# A helical minibinder against a cupin surface

How can a helix cover a surface where hydrophobic side chains lie among acids and exposed backbone? Burying nonpolar groups is generally favorable, but a polar group stripped of water needs a new partner. That was the problem at this site on an (S)-ureidoglycine aminohydrolase cupin domain-containing protein from Alphaproteobacteria.

The target sequence: MFAITQGFCPSPLEDWGSVAALGSEILDGDCLASGLMVHGTPDAPVSCGFFACTRGSFRMVYPFNEHATVVEGEVTLTNEATGETRTYGVGDSWFIAKGTPILWRIDVGRFAKNYMAAV

The starting minibinder, 82 residues long: SKEARKVEKFLEALQKLIDKLEKRDEALYKIAKAAYANIERARTAKGARFHYRYFKANYEVLNPGGEFDDEVDELKDILDAN

Co-folded model of the target and the binder:
């Protein structure tokens, strides 16, 4: 059992490098990722952890189904299949299905989320 | 060290996969190149395994036909070697 209390983000986070290595196409900014996996691995049936990213924009096709909650900053996500765009701040959550093409935009400071992913 | 040799072997195998991807799968090529750069900077077995697993997750979505399964398996075998 790993407790995630309101607003919790572990420190330090591990350097995950550029989001390009995670499957993203960078459009602007450095988009440097950091994180901590609490359970599982990216390719496991179920995994969960924390992800943080510096300012920028990038696009990706989700390699897993994800539920996530913002714990720091804000992000604007566009579903490129539907055109739906929404800005998420601390305490907001989303679900994104595997295979969904998403455009990420982080305008100011660092963004962070906790997440659960299922392949 | 054993860790340093494992990381070097992994990077060598990853470079071979990158060379094959360059003219056959642009999306996976870009992911693999970025993974190579991150692993090369950190030079840890933990980092190589993390990026391998992320690459594999993307590979299954982007290449469901399994065109490069042998190369992906070789990368895993290097990480799992004693």
């Amino acid at each position: 059992m790993f407790a995630i209390t309101q607003g919790f983000c572990p420190s330090p986070l591990e350097d995950w490098g550029s989001v390009a290595a995670l499957g993203s196409e960078i459009l602007d900014g450095d988009c440097l990722a950091s994180g901590l996996m609490v359970h599982g691995t990216p390719d496991a049936p179920v995994s969960c952890g924390f992800f943080a990213c510096t300012r920028g924009s990038f696009r990706m096709v989700y390699p897993f189904n994800e539920h996530a909650t913002v714990v720091e900053g804000e992000v604007t996500l566009t579903n490129e299949a539907t055109g739906e765009t929404r800005t998420y701040g601390v305490g907001d959550s989303w679900f994104i299905a595997k295979g969904t093409p998403i455009l990420w935009r982080i305008d100011v400071g660092r963004f962070a989320k906790n997440y659960m992913a299922a392949v | 060290s054993k860790e340093a040799r494992k990381v070097e072997k992994f990077l060598e195998a990853l470079q071979k996969l990158i060379d094959k991807l360059e003219k056959r799968d642009e999306a996976l090529y870009k992911i693999a190149k970025a993974a190579y750069a991150n692993i090369e900077r950190a030079r840890t077995a933990k980092g190589a395994r993390f990026h391998y697993r992320y690459f594999k997750a993307n590979y299954e979505v982007l290449n469901p036909g399994g065109e490069f399964d042998d190369e992906v398996d070789e990368l895993k075998d290097i990480l799992d070697a004693n």

Every structure here was modelled, and every effect on binding was predicted from those models rather than measured.

## Helices 2 and 3 across the site

The binder met the target with its second and third helices. Each mutant was made from, and compared with, the best design so far, which I will call the incumbent.

With F50E, in helix 3, predicted engagement of the target waned sharply. The phenylalanine had rested against target W16, L22 and P42, whereas glutamate kept only W16, and binder K46 lost its salt bridge to target E14. A carboxylate was probably costly to bury in that hydrophobic patch.

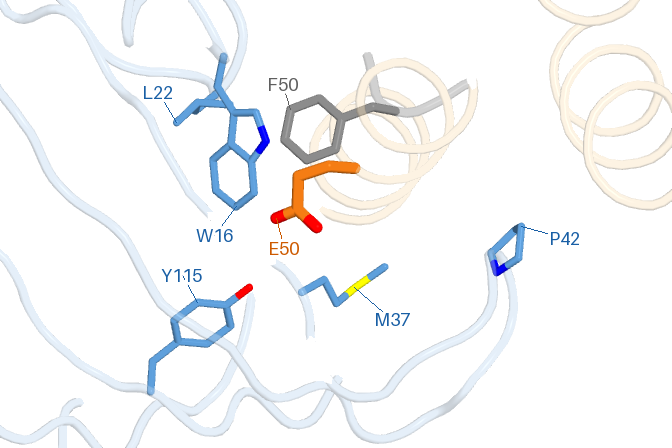
F50E near target W16, L22, M37 and P42, with the old side chain gray, the new one orange and target residues blue. The close-ups each come from a single predicted structure, whose polar contacts are dashed; the discussion ignores those that don't recur across predictions.

A35E, in helix 2, was expected to come out behind the incumbent. Alanine had only grazed target A21, and glutamate leaned on it more fully. Helix 3 contacts also shifted, with binder Y54 exchanging target F64 for M37, so the closer approach may have disturbed the fit elsewhere.

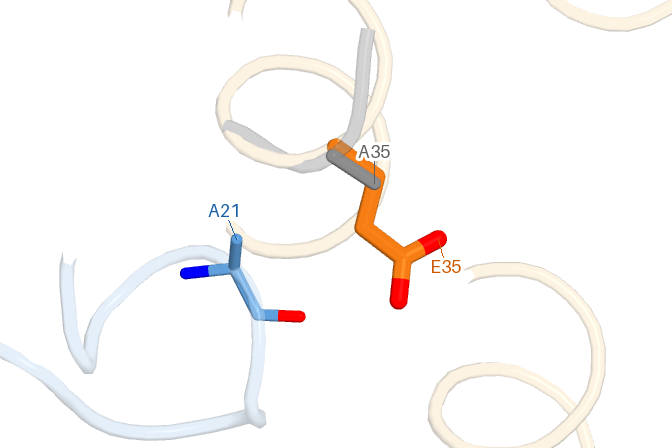
A35E beside target A21.

The binder carrying A34F greatly underperformed the incumbent in predicted binding. This helix 2 alanine had nestled against target A20 and A21, and with phenylalanine the complex could not be modelled reliably. The ring presumably had too little room.

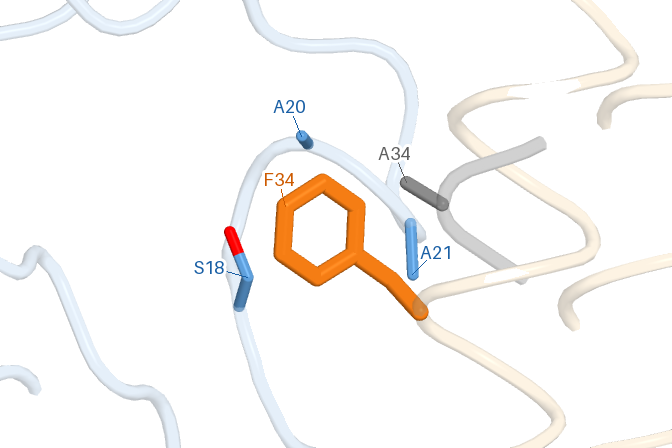
A34F with target S18, A20 and A21.

Computed engagement waned with K46Y, in helix 3. Lysine had formed a salt bridge with target E14, while tyrosine merely brushed E14 and M37. The lost charge pair was the simplest explanation.

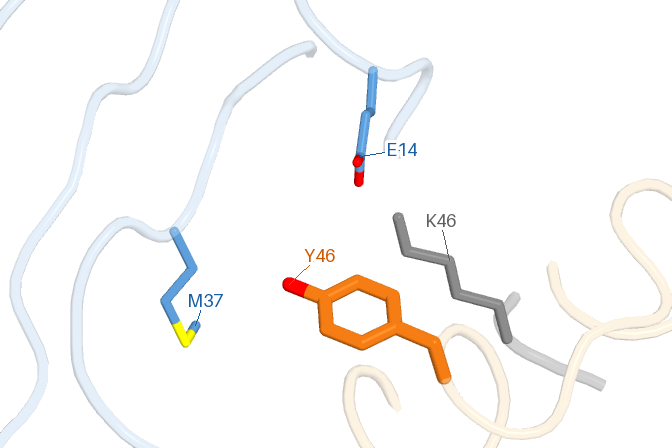
K46Y near target E14 and M37.

Y54V, further along that helix, was predicted to trail the incumbent. Tyrosine had spanned target L22, P42 and F64, and valine retained L22 and P42 but fell short of F64. The aromatic ring's reach seemed to matter.

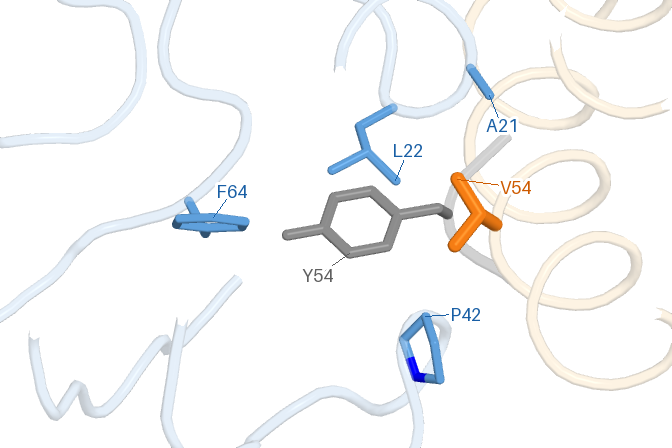
Y54V among target L22, P42 and F64.

## The faces opposite target P42 and A21

Next came A57S, in helix 3, which underperformed the incumbent in modelled binding. Alanine had skimmed target P42, D43 and P63. Serine hydrogen-bonded to the P42 backbone and settled against P63, and binder R53 gained a salt bridge to target D43. These added contacts did not explain the decline.

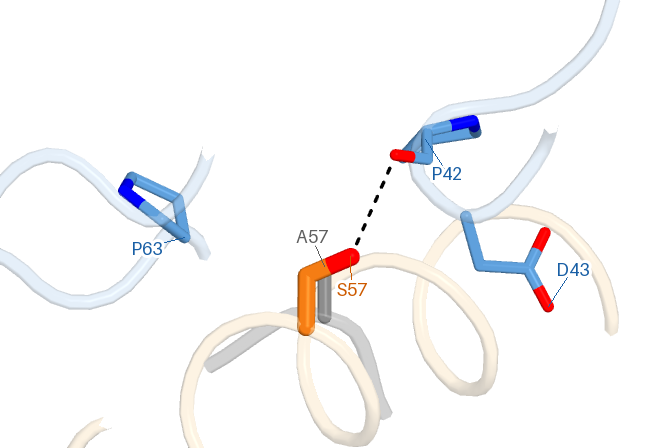
A57S beside target P42, D43 and P63.

Predicted engagement fell steeply with N38K, in helix 2. Asparagine had lain against target G17, but the lysine mutant yielded no trustworthy arrangement. Its length or positive charge may have been unsuited to that strand.

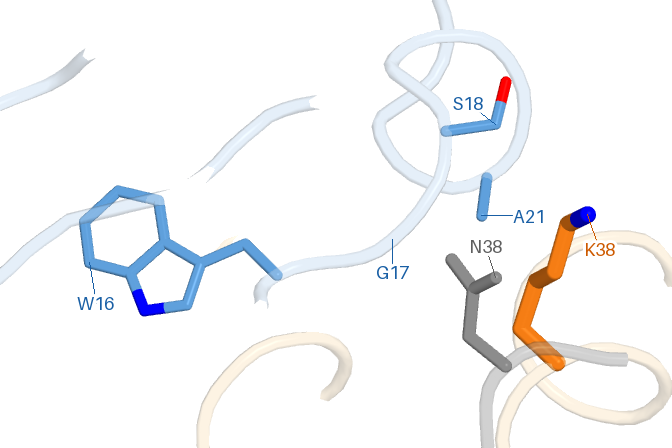
N38K with target W16, G17, S18 and A21.

A34D was expected to finish far behind the incumbent. Alanine's fit against target A20 and A21 gave way to an uncertain placement of the binder. Aspartate is both larger and charged, and like phenylalanine it probably overfilled a space suited to a methyl group.

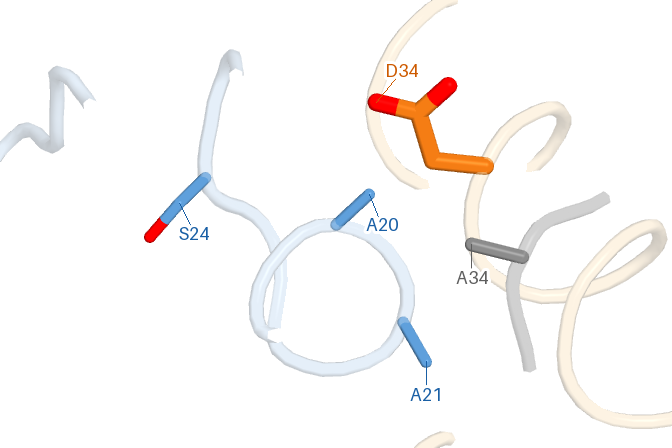
A34D near target A20, A21 and S24.

The Y54I mutant fell far short of the incumbent in predicted binding. Where tyrosine had covered target L22, P42 and F64, isoleucine left no dependable model to inspect. Neither beta-branched residue seemed able to replace the ring, although why isoleucine fared worse than valine remained unclear.

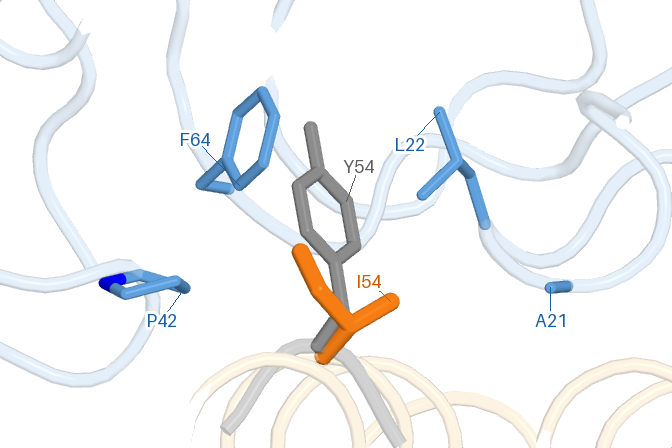
Y54I among target L22, P42 and F64.

With R53G, in helix 3, predicted engagement intensified greatly. Arginine had stretched along target T41, P42 and D43, whereas glycine hardly reached that loop. Elsewhere, binder F50 gained target M37, binder A57 closed on target P63, and binder N38 hydrogen-bonded to the target W16 backbone. Glycine usually costs helix stability, but removing the bulky side chain may have let the helices seat better. This mutant became the incumbent, and R53G was carried forward.

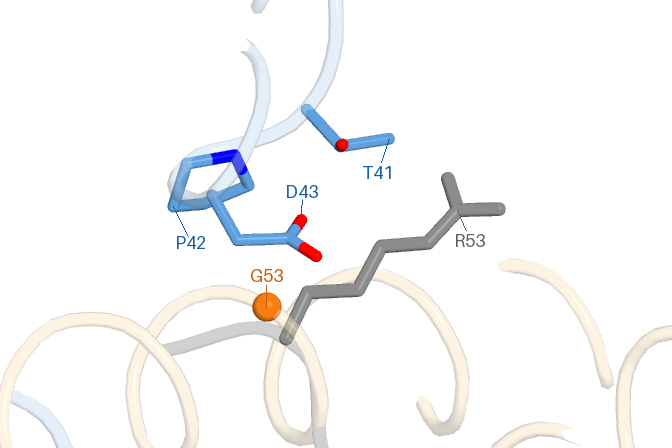
R53G beside target T41, P42 and D43.

## The hydrophobic patch and its surroundings

Added to that design, F50L was predicted to come out level with the incumbent. Phenylalanine had contacted target W16, L22, M37 and P42, and leucine held on to W16 and M37. Binder Y54 picked up target W16, perhaps compensating. The substitution was not kept.

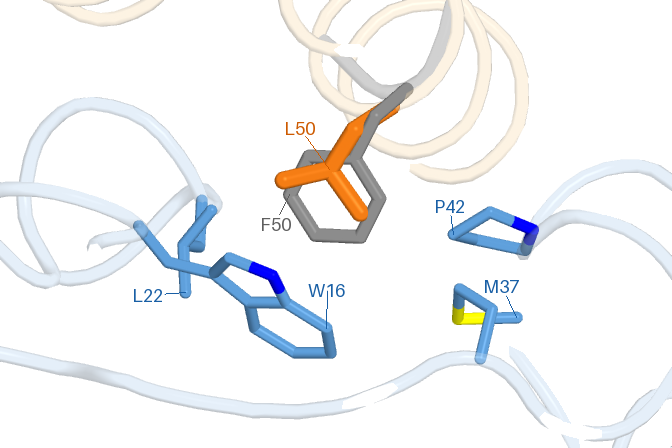
F50L among target W16, L22, M37 and P42.

The binder carrying E40K, in helix 2, roughly matched the incumbent in computed binding. Neither side chain made lasting contact with the target, which probably explained why reversing the charge mattered so little. Glutamate stayed.

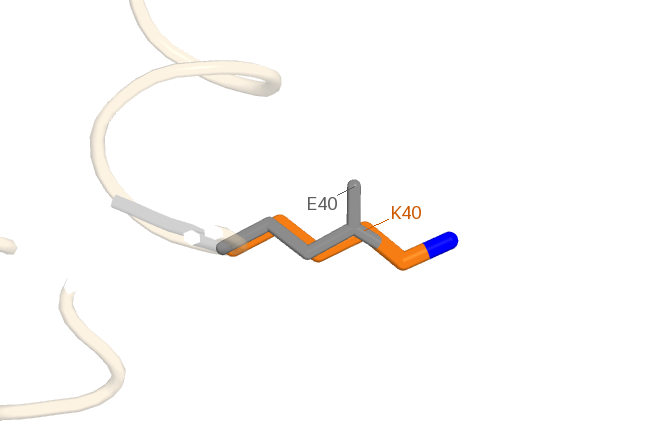
E40K, with no target residue close enough to be drawn.

Modelled engagement persisted essentially unchanged with A57R. Alanine had rested on target P63, while arginine reached D43, P63 and V119 and hydrogen-bonded to the backbone of target D43 and A44. The cost of ordering and desolvating a long, charged side chain may have offset those gains. The incumbent stood.

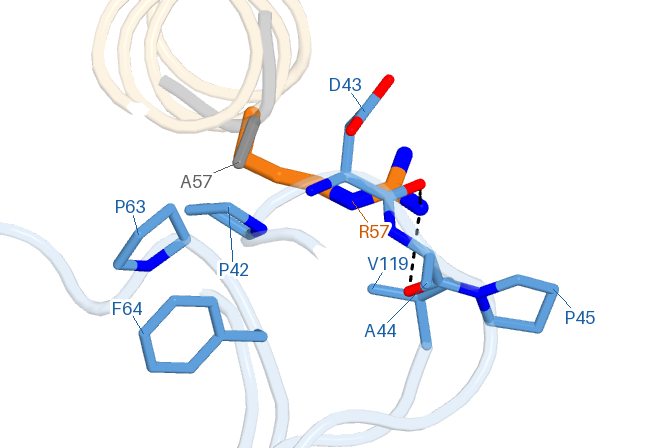
A57R near target D43, A44, P63 and V119.

F50Y was expected to run about even with the incumbent. Tyrosine preserved the ring's contacts with target W16, L22, M37 and P42, suggesting that the patch tolerated a hydroxyl without rewarding it. Phenylalanine remained.

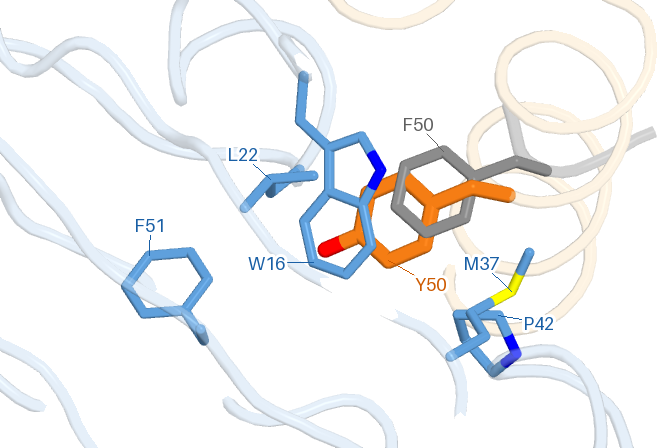
F50Y among target W16, L22, M37 and P42.

## Along the target from W16 to A21

The binder carrying N38E outperformed the incumbent in predicted binding. Asparagine had hydrogen-bonded to the target W16 backbone. Glutamate instead bonded to the backbone of target S18 and lay against G17 and A21. Binder H51 took up a bond to the W16 backbone, and binder R49 formed a salt bridge with target D43. A carboxylate can accept a hydrogen bond from a backbone NH and lysine cannot, which may explain their opposite outcomes here. N38E joined R53G in the new incumbent.

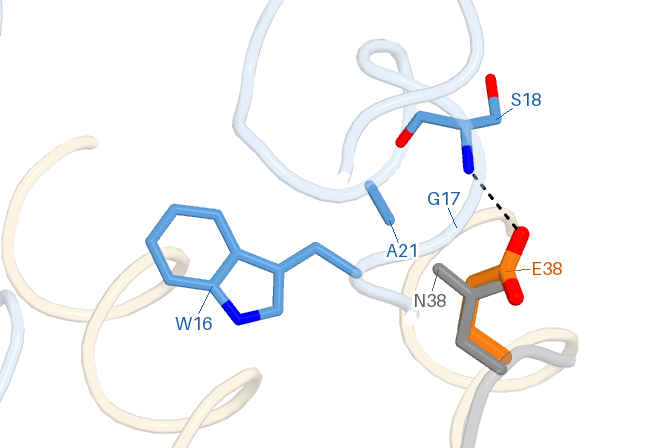
N38E with target W16, G17, S18 and A21.

On this background, F50L left predicted engagement about the same. Leucine kept target W16 but gave up L22, M37 and P42, while binder Y54 again gained W16. A smaller hydrophobe apparently sufficed, but it was not adopted.

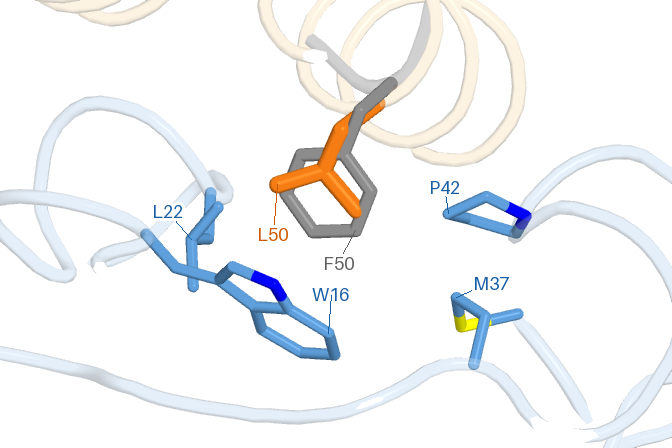
F50L near target W16, L22, M37 and P42.

A34I was predicted to land far behind the incumbent. Isoleucine still touched target A20 and A21, but binder R49 lost its salt bridge, binder H51 its backbone bond, and binder L62 its contact with target V61. Even nonpolar bulk seemed to wedge the surfaces apart.

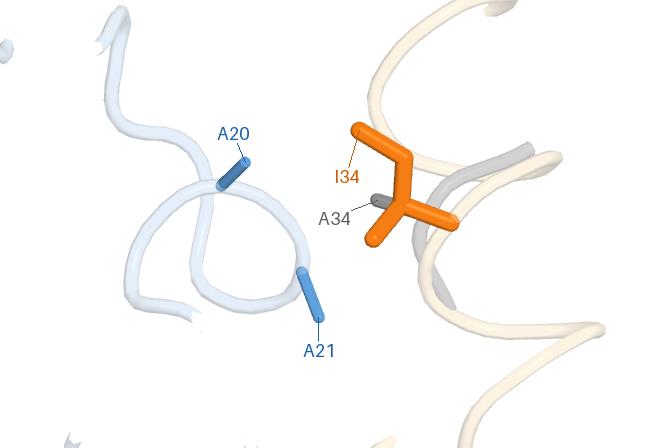
A34I beside target A20 and A21.

## The whole interface

The best design combined N38E and R53G, and was predicted to bind far better than the start, with a confidently modelled interface.

Its sequence: SKEARKVEKFLEALQKLIDKLEKRDEALYKIAKAAYAEIERARTAKGARFHYGYFKANYEVLNPGGEFDDEVDELKDILDAN

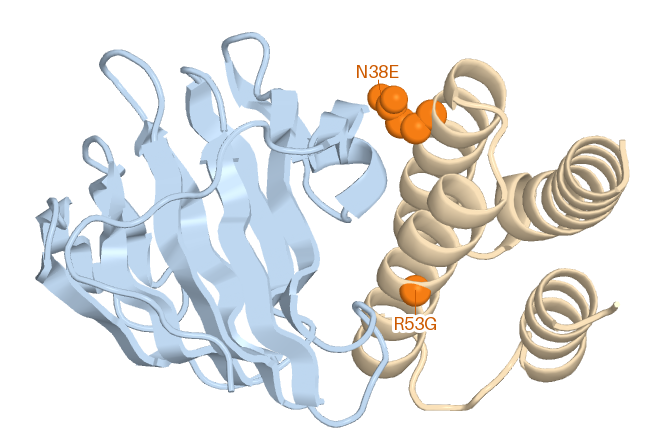
The final complex, with the target pale blue, the binder pale orange and the N38E and R53G positions as orange spheres.

So what did this target want? At the center, the predictions favored a hydrophobic side chain at binder position 50 against target W16, with phenylalanine, tyrosine and leucine about equal, and tyrosine at binder position 54 across target L22, P42 and F64. Around that core, they favored alanine at binder position 34 against target A20 and A21, glutamate at 38 for the target S18 backbone, lysine at 46 for target E14, and glycine over arginine at 53. Salt bridges from binder R41 and R49 and backbone bonds from binder H51 and N58 also appeared in the model, though those positions were never varied.

The predictions argued against enlarging binder A34, placing glutamate at 35 or 50, and putting lysine at 38, tyrosine at 46, valine or isoleucine at 54, or serine at 57. Overall, they appeared to favor side chains that let both helices settle onto the target, and extra contacts from a single residue were no guarantee of that.